# Interface edits in a minibinder against a putative pre-16S rRNA nuclease

The target was a bacterial putative pre-16S rRNA nuclease.

Target sequence: MPAPGNRRAHGIHPRRSARLPGGPPGPSVRVLGVDFGLRHLGIAVSDETAMLATPLRVLRIASVREAPEAVTDAAEKAGAGSIVVGVPLGLEGEERRKEVRRVERFAHALRKRSGLEVFLVDESLSTREAGRQGHAQAAAVILQRWLDRPRTSKGAKA

Starting binder sequence: DVFFFSLGGMIVYFEVLDDGSVKLEPSEFSSVEEAKEWIAENGSEEEILQAAKDVVEDIIEELGPENVPERTLEYVRNFFKDVLEEYLKRKAAQ

This is the structural model for those sequences.
């Protein structure tokens, strides 16, 4: 079996799909954004060119263990080729460490279930303010920040 | 349930099975001993201790304190104890 000692990307979140394909019929360019929460998952989706994020819906869950399957289903229905998940701001010390680890476990399970790349993005203050208007709105802000990140070397799209 | 720790830019995942036993997920390492040696070579004492704490806390949080099999905690503690012993051995050899 060809597992040529190639070690997995280190770091807590891969950023490799920041490079966009050039439009062939490969994986979808569309990206799903997720506002991860204990009882609710905010879902946003990008357009086909991965330029604009729009809120899509809120999924209710009985426990975070349901989240990977729920998000996988949403990504499949939206035709998304990758997923972006927000990491909450405003927590401190040990509580932030625990929350980040919870999001990391979710992202790992999501990668395995969906087969898609999953990226983690630190939330902004504007993300948290959008969350007061709705979880899907927070997800859209999360996704839009990812789509807007500087990619000057994207000889197309980085 | 799957749990992890990270050290030196490497993330190590392991699974706690329904019977409380633990196994590493397929990864960059060909054996548990290889993983322990790598961590001991590339981690600091502080990182090793923090990883142990994180993993134990995550298992307790995910499963609930009353539902965590003792063999699971014993495995995790012994894993990191072995790593720390190897780390200290290498440090003393310098």
């Amino acid at each position: 079996m060809p597992a040529p000692g190639n070690r997995r990307a280190h770091g807590i979140h891969p950023r490799r799909s920041a490079r966009l394909p050039g439009g062939p019929p490969g994986p979808s360019v569309r990206v799903l954004g997720v506002d991860f929460g204990l009882r609710h998952l905010g879902i946003a989706v990008s357009d086909e060119t991965a330029m604009l994020a729009t809120p899509l819906r809120v999924l209710r869950i009985a426990s975070v263990r349901e989240a990977p399957e729920a998000v996988t289903d949403a990504a499949e229905k939206a035709g998304a080729g990758s997923i972006v998940v927000g990491v909450p701001l405003g927590l401190e010390g040990e509580e932030r460490r625990k929350e980040v680890r919870r999001v990391e476990r979710f992202a790992h399970a999501l990668r395995k279930r969906s087969g898609l790349e999953v990226f983690l993005v630190d939330e902004s203050l504007s993300t948290r303010e959008a969350g007061r208007q709705g979880h899907a709105q927070a997800a859209a802000v999360i996704l839009q920040r990812w789509l807007d990140r500087p990619r000057t070397s994207k000889g197309a799209k980085a | 349930d799957v749990f992890f720790f990270s050290l030196g830019g490497m993330i190590v995942y392991f699974e706690v099975l329904d019977d409380g036993s633990v196994k590493l997920e397929p990864s960059e390492f060909s054996s548990v001993e290889e993983a322990k040696e790598w961590i001991a070579e590339n981690g600091s004492e502080e990182e090793i201790l923090q990883a142990a704490k994180d993993v134990v806390e995550d298992i307790i949080e995910e499963l609930g304190p009353e539902n965590v099999p003792e063999r699971t905690l014993e495995y995790v503690r012994n894993f990191f104890k072995d790593v720390l012993e190897e780390y200290l051995k290498r440090k003393a050899a310098q």

All structures and binding effects described here were predicted by computation, and none was measured in an experiment.

## 1. Variant p.Phe3Leu

With p.Phe3Leu, recognition of the target was predicted to continue essentially unaltered. Phe3, on the binder's first strand, had rested against target Arg105, which the smaller leucine only grazed. The binder shifted, losing the backbone hydrogen bond from its Phe4 to target Arg101, while its Glu57 gained a salt bridge to that arginine. These changes may have offset each other, and the starting design remained the running best.

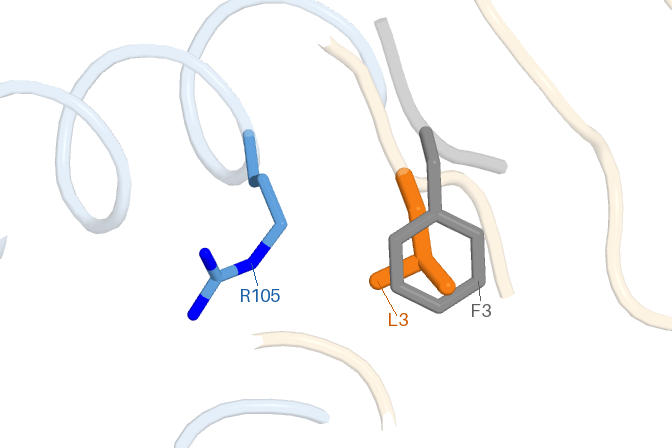
The p.Phe3Leu edit beside target Arg105, with the old side chain in gray, the new one in orange and the target residue in blue. The close-ups each come from a single predicted structure, whose polar contacts are dashed; the discussion ignores those that don't recur across predictions.

## 2. Variant p.Asp1Gln

The binder bearing p.Asp1Gln was predicted to engage the target about as tightly as the running best. Asp1, at the start of the first strand, had formed a salt bridge with target Arg65, whereas neutral glutamine scarcely reached it. This charge pair therefore seemed dispensable, although the edit was not kept.

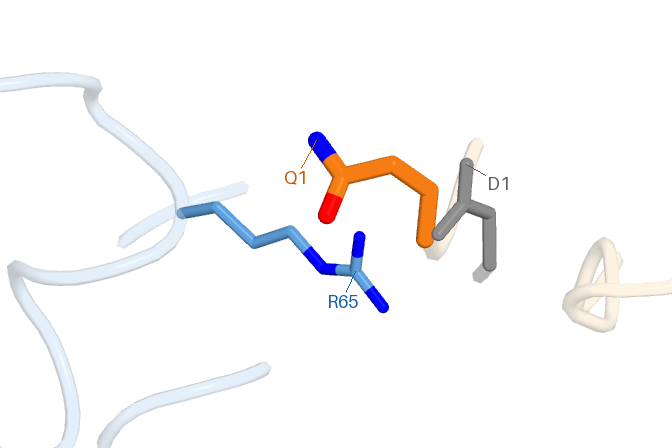
The p.Asp1Gln edit beside target Arg65.

## 3. Variant p.Glu25Phe

The edit p.Glu25Phe lowered predicted affinity and was discarded. From a binder loop, Glu25 had made a hydrogen bond to target His108 and a salt bridge to target Lys112. Phenylalanine can supply neither interaction, which may explain why the variant could not be placed reliably on the target.

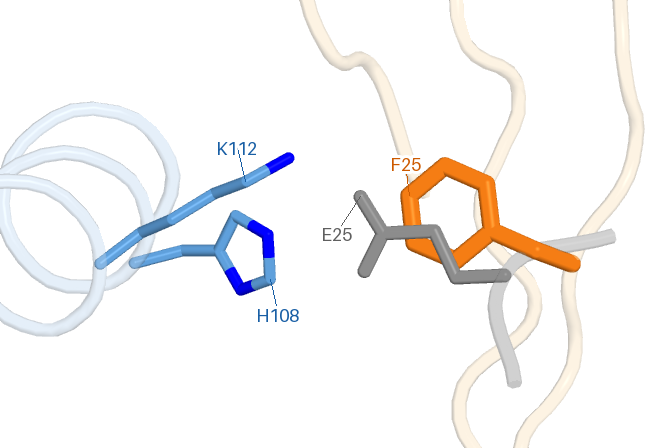
The p.Glu25Phe edit with target His108 and Lys112.

## 4. Variant p.Ile11Val

When p.Ile11Val was made, modelled recognition stayed much the same. The edit removed a methyl group from a side chain on the binder's second strand, where neither residue held a steady contact with the target. Isoleucine was retained.

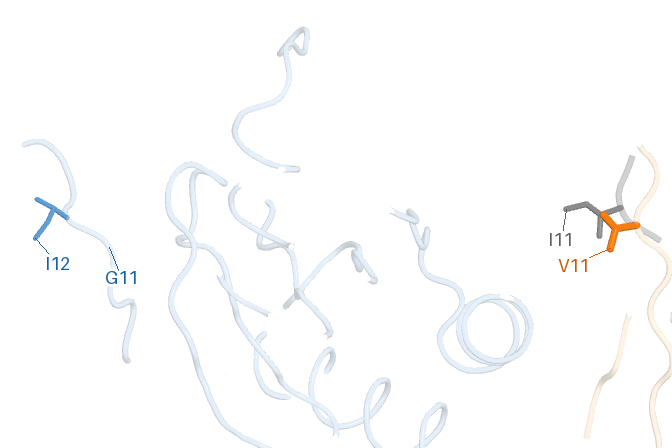
The p.Ile11Val edit with target Gly11 and Ile12.

## 5. Variant p.Gly9Asn

The binder carrying p.Gly9Asn was expected to hold the target about as firmly as the running best. This binder loop position made no lasting target contact as either glycine or asparagine, so the added amide apparently found no partner. Glycine stayed in place.

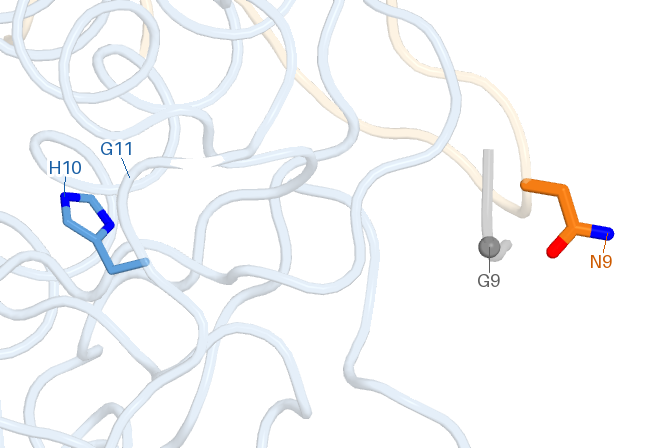
The p.Gly9Asn edit with target His10 and Gly11.

## 6. Variant p.Asp54Tyr

The computed effect of p.Asp54Tyr was to lower affinity. Asp54, on the binder's second helix, had formed salt bridges with target Arg97 and Arg101. With tyrosine, the binding arrangement became uncertain, plausibly because a bulky neutral ring had replaced a compact carboxylate suited to these arginines. The edit was dropped.

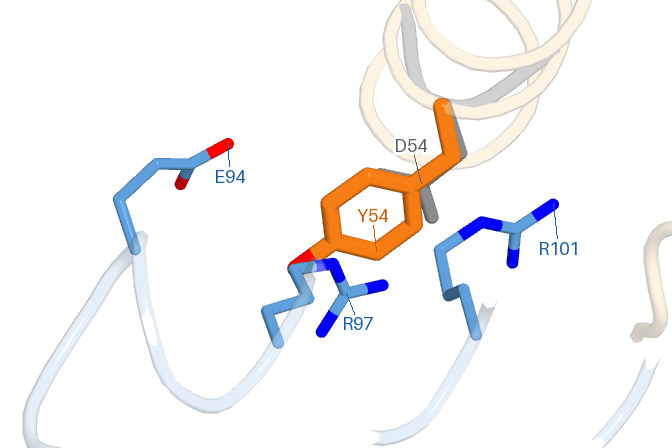
The p.Asp54Tyr variant laid onto the earlier design's pose, with target Glu94, Arg97 and Arg101.

## 7. Variant p.Ser6Val

Once p.Ser6Val was made, predicted recognition improved greatly, and the variant became the running best. Neither serine nor valine at this first-strand position contacted the target steadily, but binder Tyr13 gained a hydrogen bond to target Glu104. Valine favors strand conformations and may have steadied the sheet that presents Tyr13, although this indirect route was only an inference.

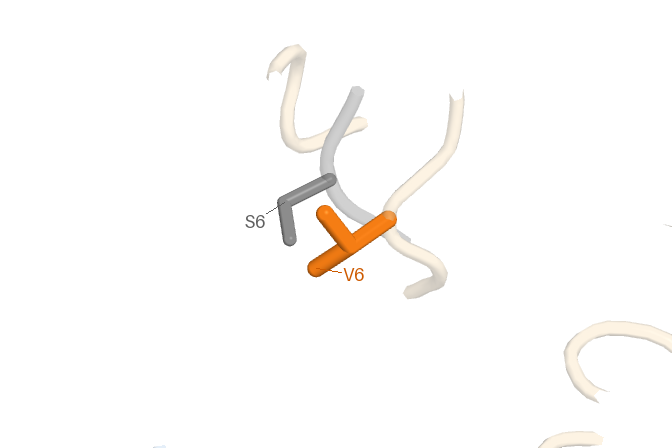
The p.Ser6Val edit, with no target residue close enough to be drawn.

## 8. Variant p.Tyr13Gln

The binder bearing p.Tyr13Gln was predicted to engage the target less tightly than the running best. Tyr13, on the second strand, had lain against target His108 while hydrogen bonding to target Glu104; glutamine merely brushed the histidine. The binder moved, bringing its Glu57 against target Lys98, but its Phe4 lost the backbone hydrogen bond to target Arg101 and its Glu25 lost its hold on His108. Tyrosine thus appeared to help seat the wider interface, and it was kept.

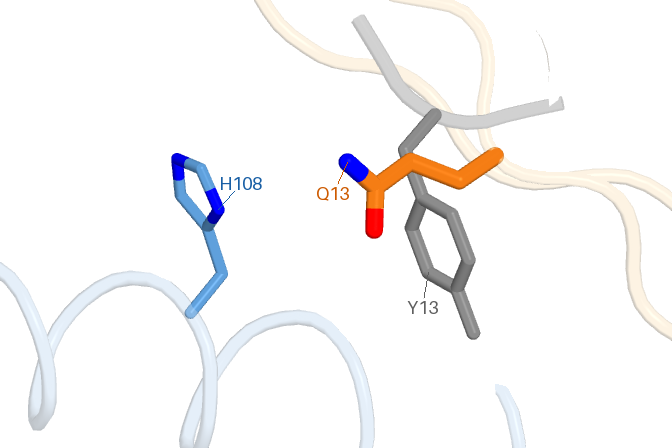
The p.Tyr13Gln edit beside target His108, with the old binder laid onto the new pose.

## 9. Variant p.Asp54Thr

The edit p.Asp54Thr sharply lowered predicted affinity and was rejected. Binder Asp54 had nestled against target Arg97 and Arg101 and paired with their charges, whereas threonine yielded no dependable model of the complex. Because a small neutral residue had now fared poorly as well as a large one, loss of charge seemed the likeliest shared cause.

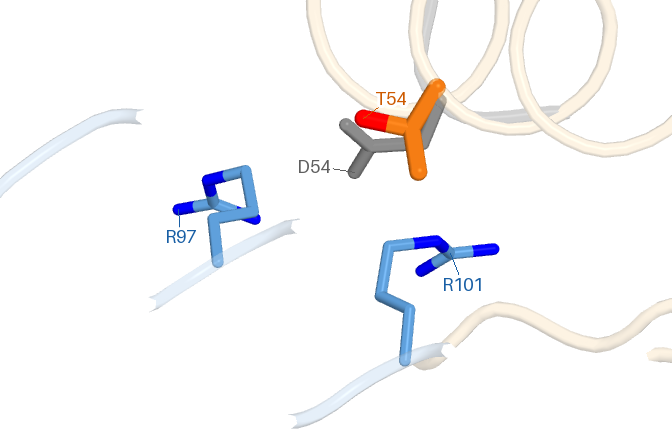
The p.Asp54Thr variant laid onto the earlier design's pose, with target Arg97 and Arg101.

## 10. Variant p.Lys23Glu

With p.Lys23Glu, recognition was predicted to deteriorate, and lysine was retained. This position on the binder's third strand had no stable target contact before or after the charge reversal. Extra negative charge might have seemed suited to an arginine-rich surface, and the contacts did not explain the loss.

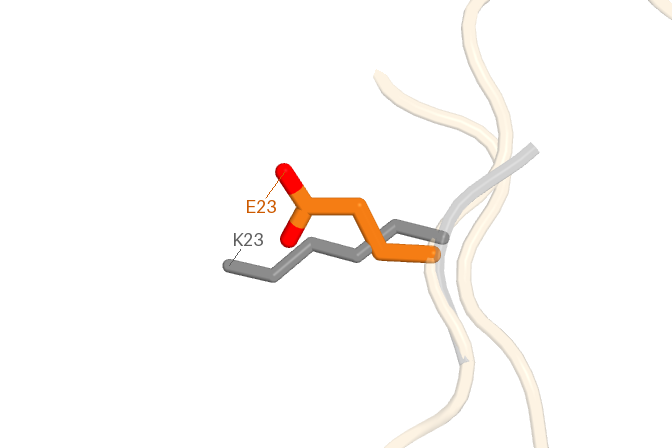
The p.Lys23Glu edit, with no target residue near enough to be shown.

## 11. Variant p.Asp54Glu

The binder carrying p.Asp54Glu bound less tightly in the model than the running best. Glutamate preserved the salt bridges and close contact with target Arg97 and Arg101, but binder Gln50 no longer lay against Arg97. Charge alone was apparently insufficient: the extra methylene may have disturbed the fit around that arginine. Aspartate was again kept.

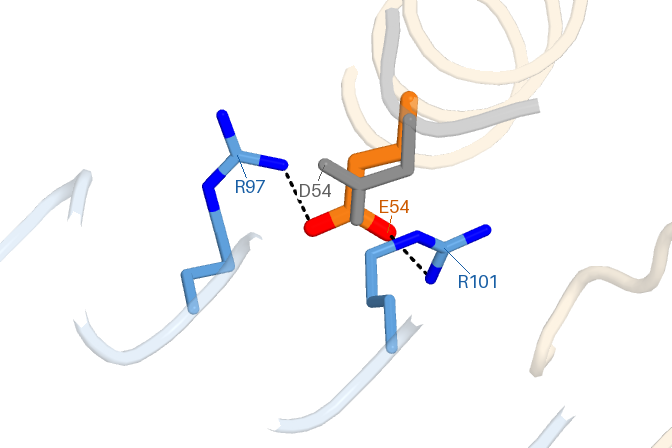
The p.Asp54Glu edit with target Arg97 and Arg101.

## 12. Variant p.Gln50Ser

The effect of p.Gln50Ser was a fall in computed affinity. Gln50, a turn from Asp54 on the binder's second helix, had leaned against target Arg97, which the shorter serine hardly reached. Binder Glu62 also lost its contact with target Arg65. The result suggested that reach toward Arg97 mattered, in keeping with the previous variant, and the edit was set aside.

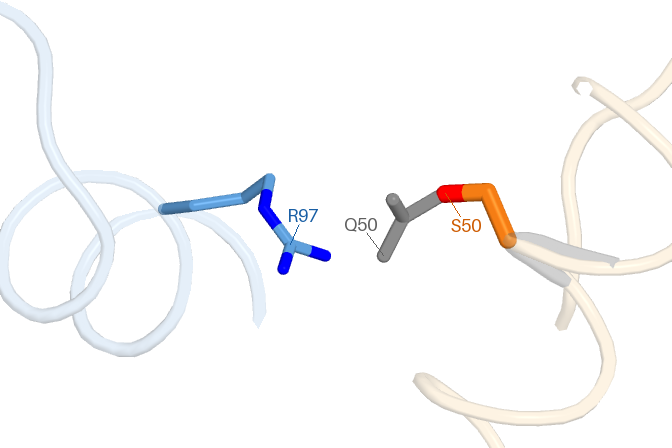
The p.Gln50Ser edit beside target Arg97, with the old binder laid onto the new pose.

## 13. Variant p.Val2Tyr

When p.Val2Tyr was made, modelled recognition improved. Val2, on the binder's first strand, had met only target His108, whereas tyrosine extended across His108, Ala109 and Lys112. Binder Leu63 also came against target Arg65, while binder Glu25 lost its close packing with Lys112. The broad ring probably covered this part of the target helix more fully, and the edit joined p.Ser6Val in the running best.

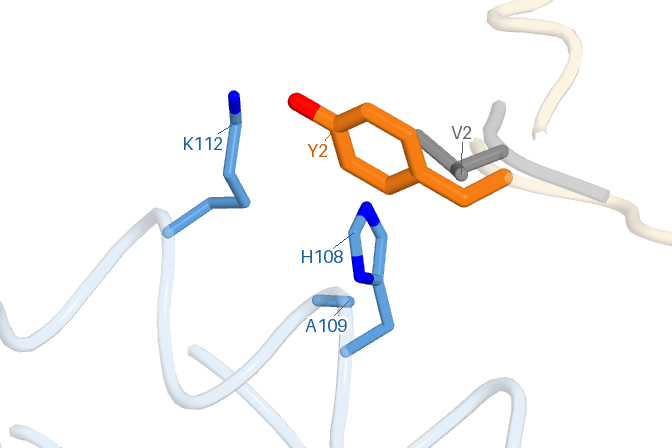
The p.Val2Tyr edit with target His108, Ala109 and Lys112.

## 14. Variant p.Phe3Trp

The binder bearing p.Phe3Trp was predicted to engage the target far less tightly than the running best. Tryptophan lay against target Arg105 as phenylalanine had, so the contacts left the loss unexplained. Since leucine had been tolerated here, the larger indole may have exceeded the available room. Phenylalanine remained.

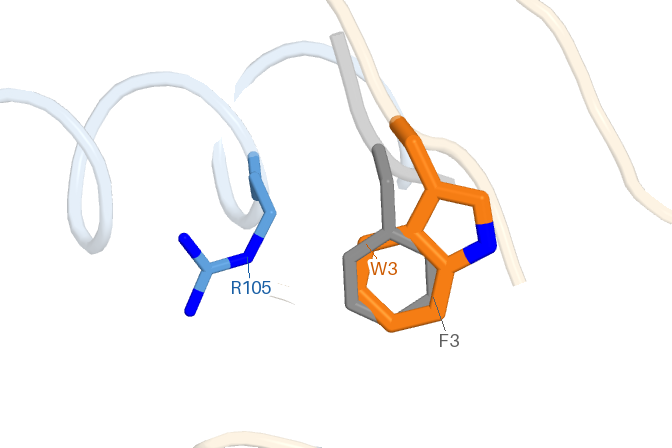
The p.Phe3Trp edit beside target Arg105.

## 15. Variant p.Phe5Leu

The edit p.Phe5Leu greatly reduced predicted affinity and was not carried forward. Phe5, on the binder's first strand, had only skimmed target Arg101, and leucine made no persistent contact. The binder nevertheless shifted, losing the hydrogen bonds from its Phe4 backbone to target Arg101 and from its Tyr13 to target Glu104. The Phe5 ring may therefore have braced the binding surface from within.

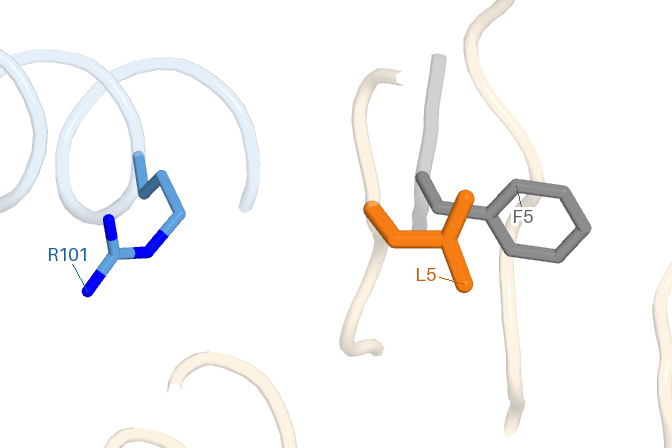
The p.Phe5Leu edit beside target Arg101.

## 16. Variant p.Pro69Lys

With p.Pro69Lys, recognition was predicted to improve, and the edit was added to the running best. Neither residue in this binder loop touched the target consistently, and binder Leu63 lost its contact with target Arg65. The contacts did not account for the gain, though replacing proline may have relaxed the loop.

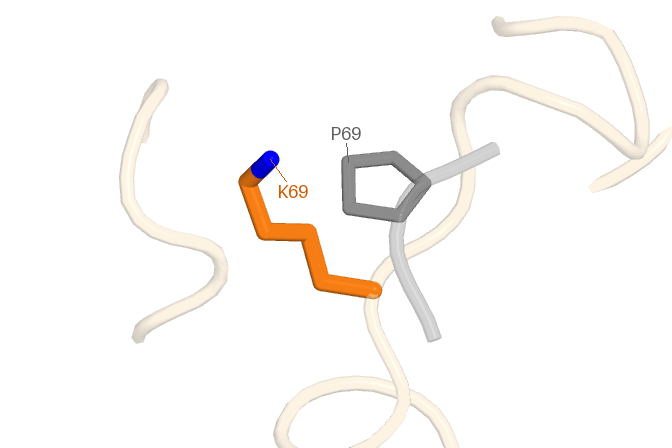
The p.Pro69Lys edit, with no target residue close enough to appear.

## 17. Variant p.Glu61Gln

The binder carrying p.Glu61Gln was expected to hold the target less firmly than the running best. Glu61, on the second helix, had formed salt bridges with target Arg102 and Arg105. Glutamine still rested against Arg102 and made a hydrogen bond to Arg105, but these neutral contacts apparently could not replace the charge pairing. Glutamate was retained.

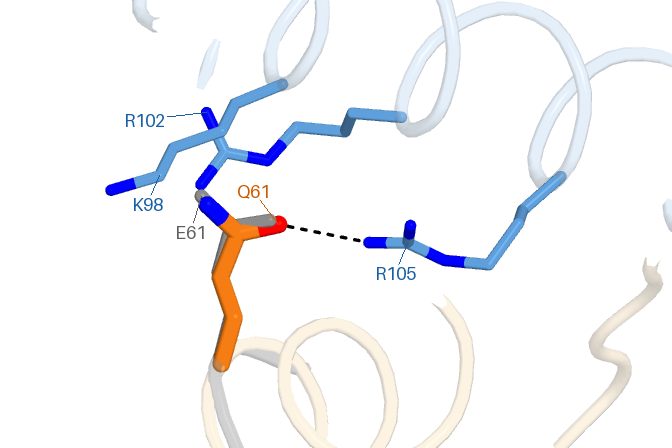
The p.Glu61Gln edit with target Lys98, Arg102 and Arg105, the old binder being laid onto the new pose.

## The final design and the target's preferences

The best design overall carried p.Val2Tyr/p.Ser6Val/p.Pro69Lys. It was predicted to bind far better than the starting design, and its interface was modelled with confidence.

Final binder sequence: DYFFFVLGGMIVYFEVLDDGSVKLEPSEFSSVEEAKEWIAENGSEEEILQAAKDVVEDIIEELGPENVKERTLEYVRNFFKDVLEEYLKRKAAQ

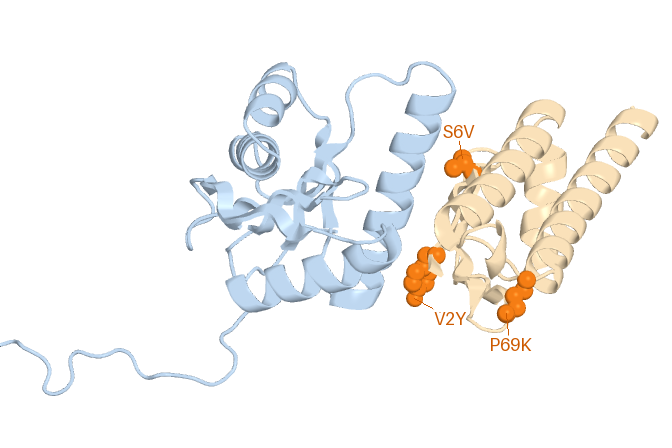
The final complex, with the target in pale blue, the binder in pale orange and the side chains that differ from the start as orange spheres.

Against this basic, helical surface, the predictions favored well-placed acidic side chains. Binder Asp54, Asp58, Glu61 and Glu62 together paired with target Arg97, Arg101, Arg102 and Arg105, although Asp58 and Glu62 were never varied. Position 54 preferred the short carboxylate of aspartate, position 61 an acid over its amide, and position 50 the reach of glutamine over serine. Binder Glu25 supplied a polar partner for target His108 and Lys112.

On the binder's strands, the predictions favored tyrosine at position 2 to cover target His108, Ala109 and Lys112, and at position 13 to link target Glu104 and His108. The unedited binder Phe4 lay against target Arg101, Glu104 and Arg105, and bonded to Arg101 through its backbone. Binder Phe5, Val6 and Lys69 were preferred despite little or no direct contact.

The predictions argued against neutralizing the acids at binder positions 25, 54 and 61, lengthening Asp54, enlarging Phe3 to tryptophan, or shrinking Phe5, Tyr13 or Gln50. They also disfavored glutamate at position 23, suggesting that negative charge was best placed where it could pair directly with the target's basic side chains.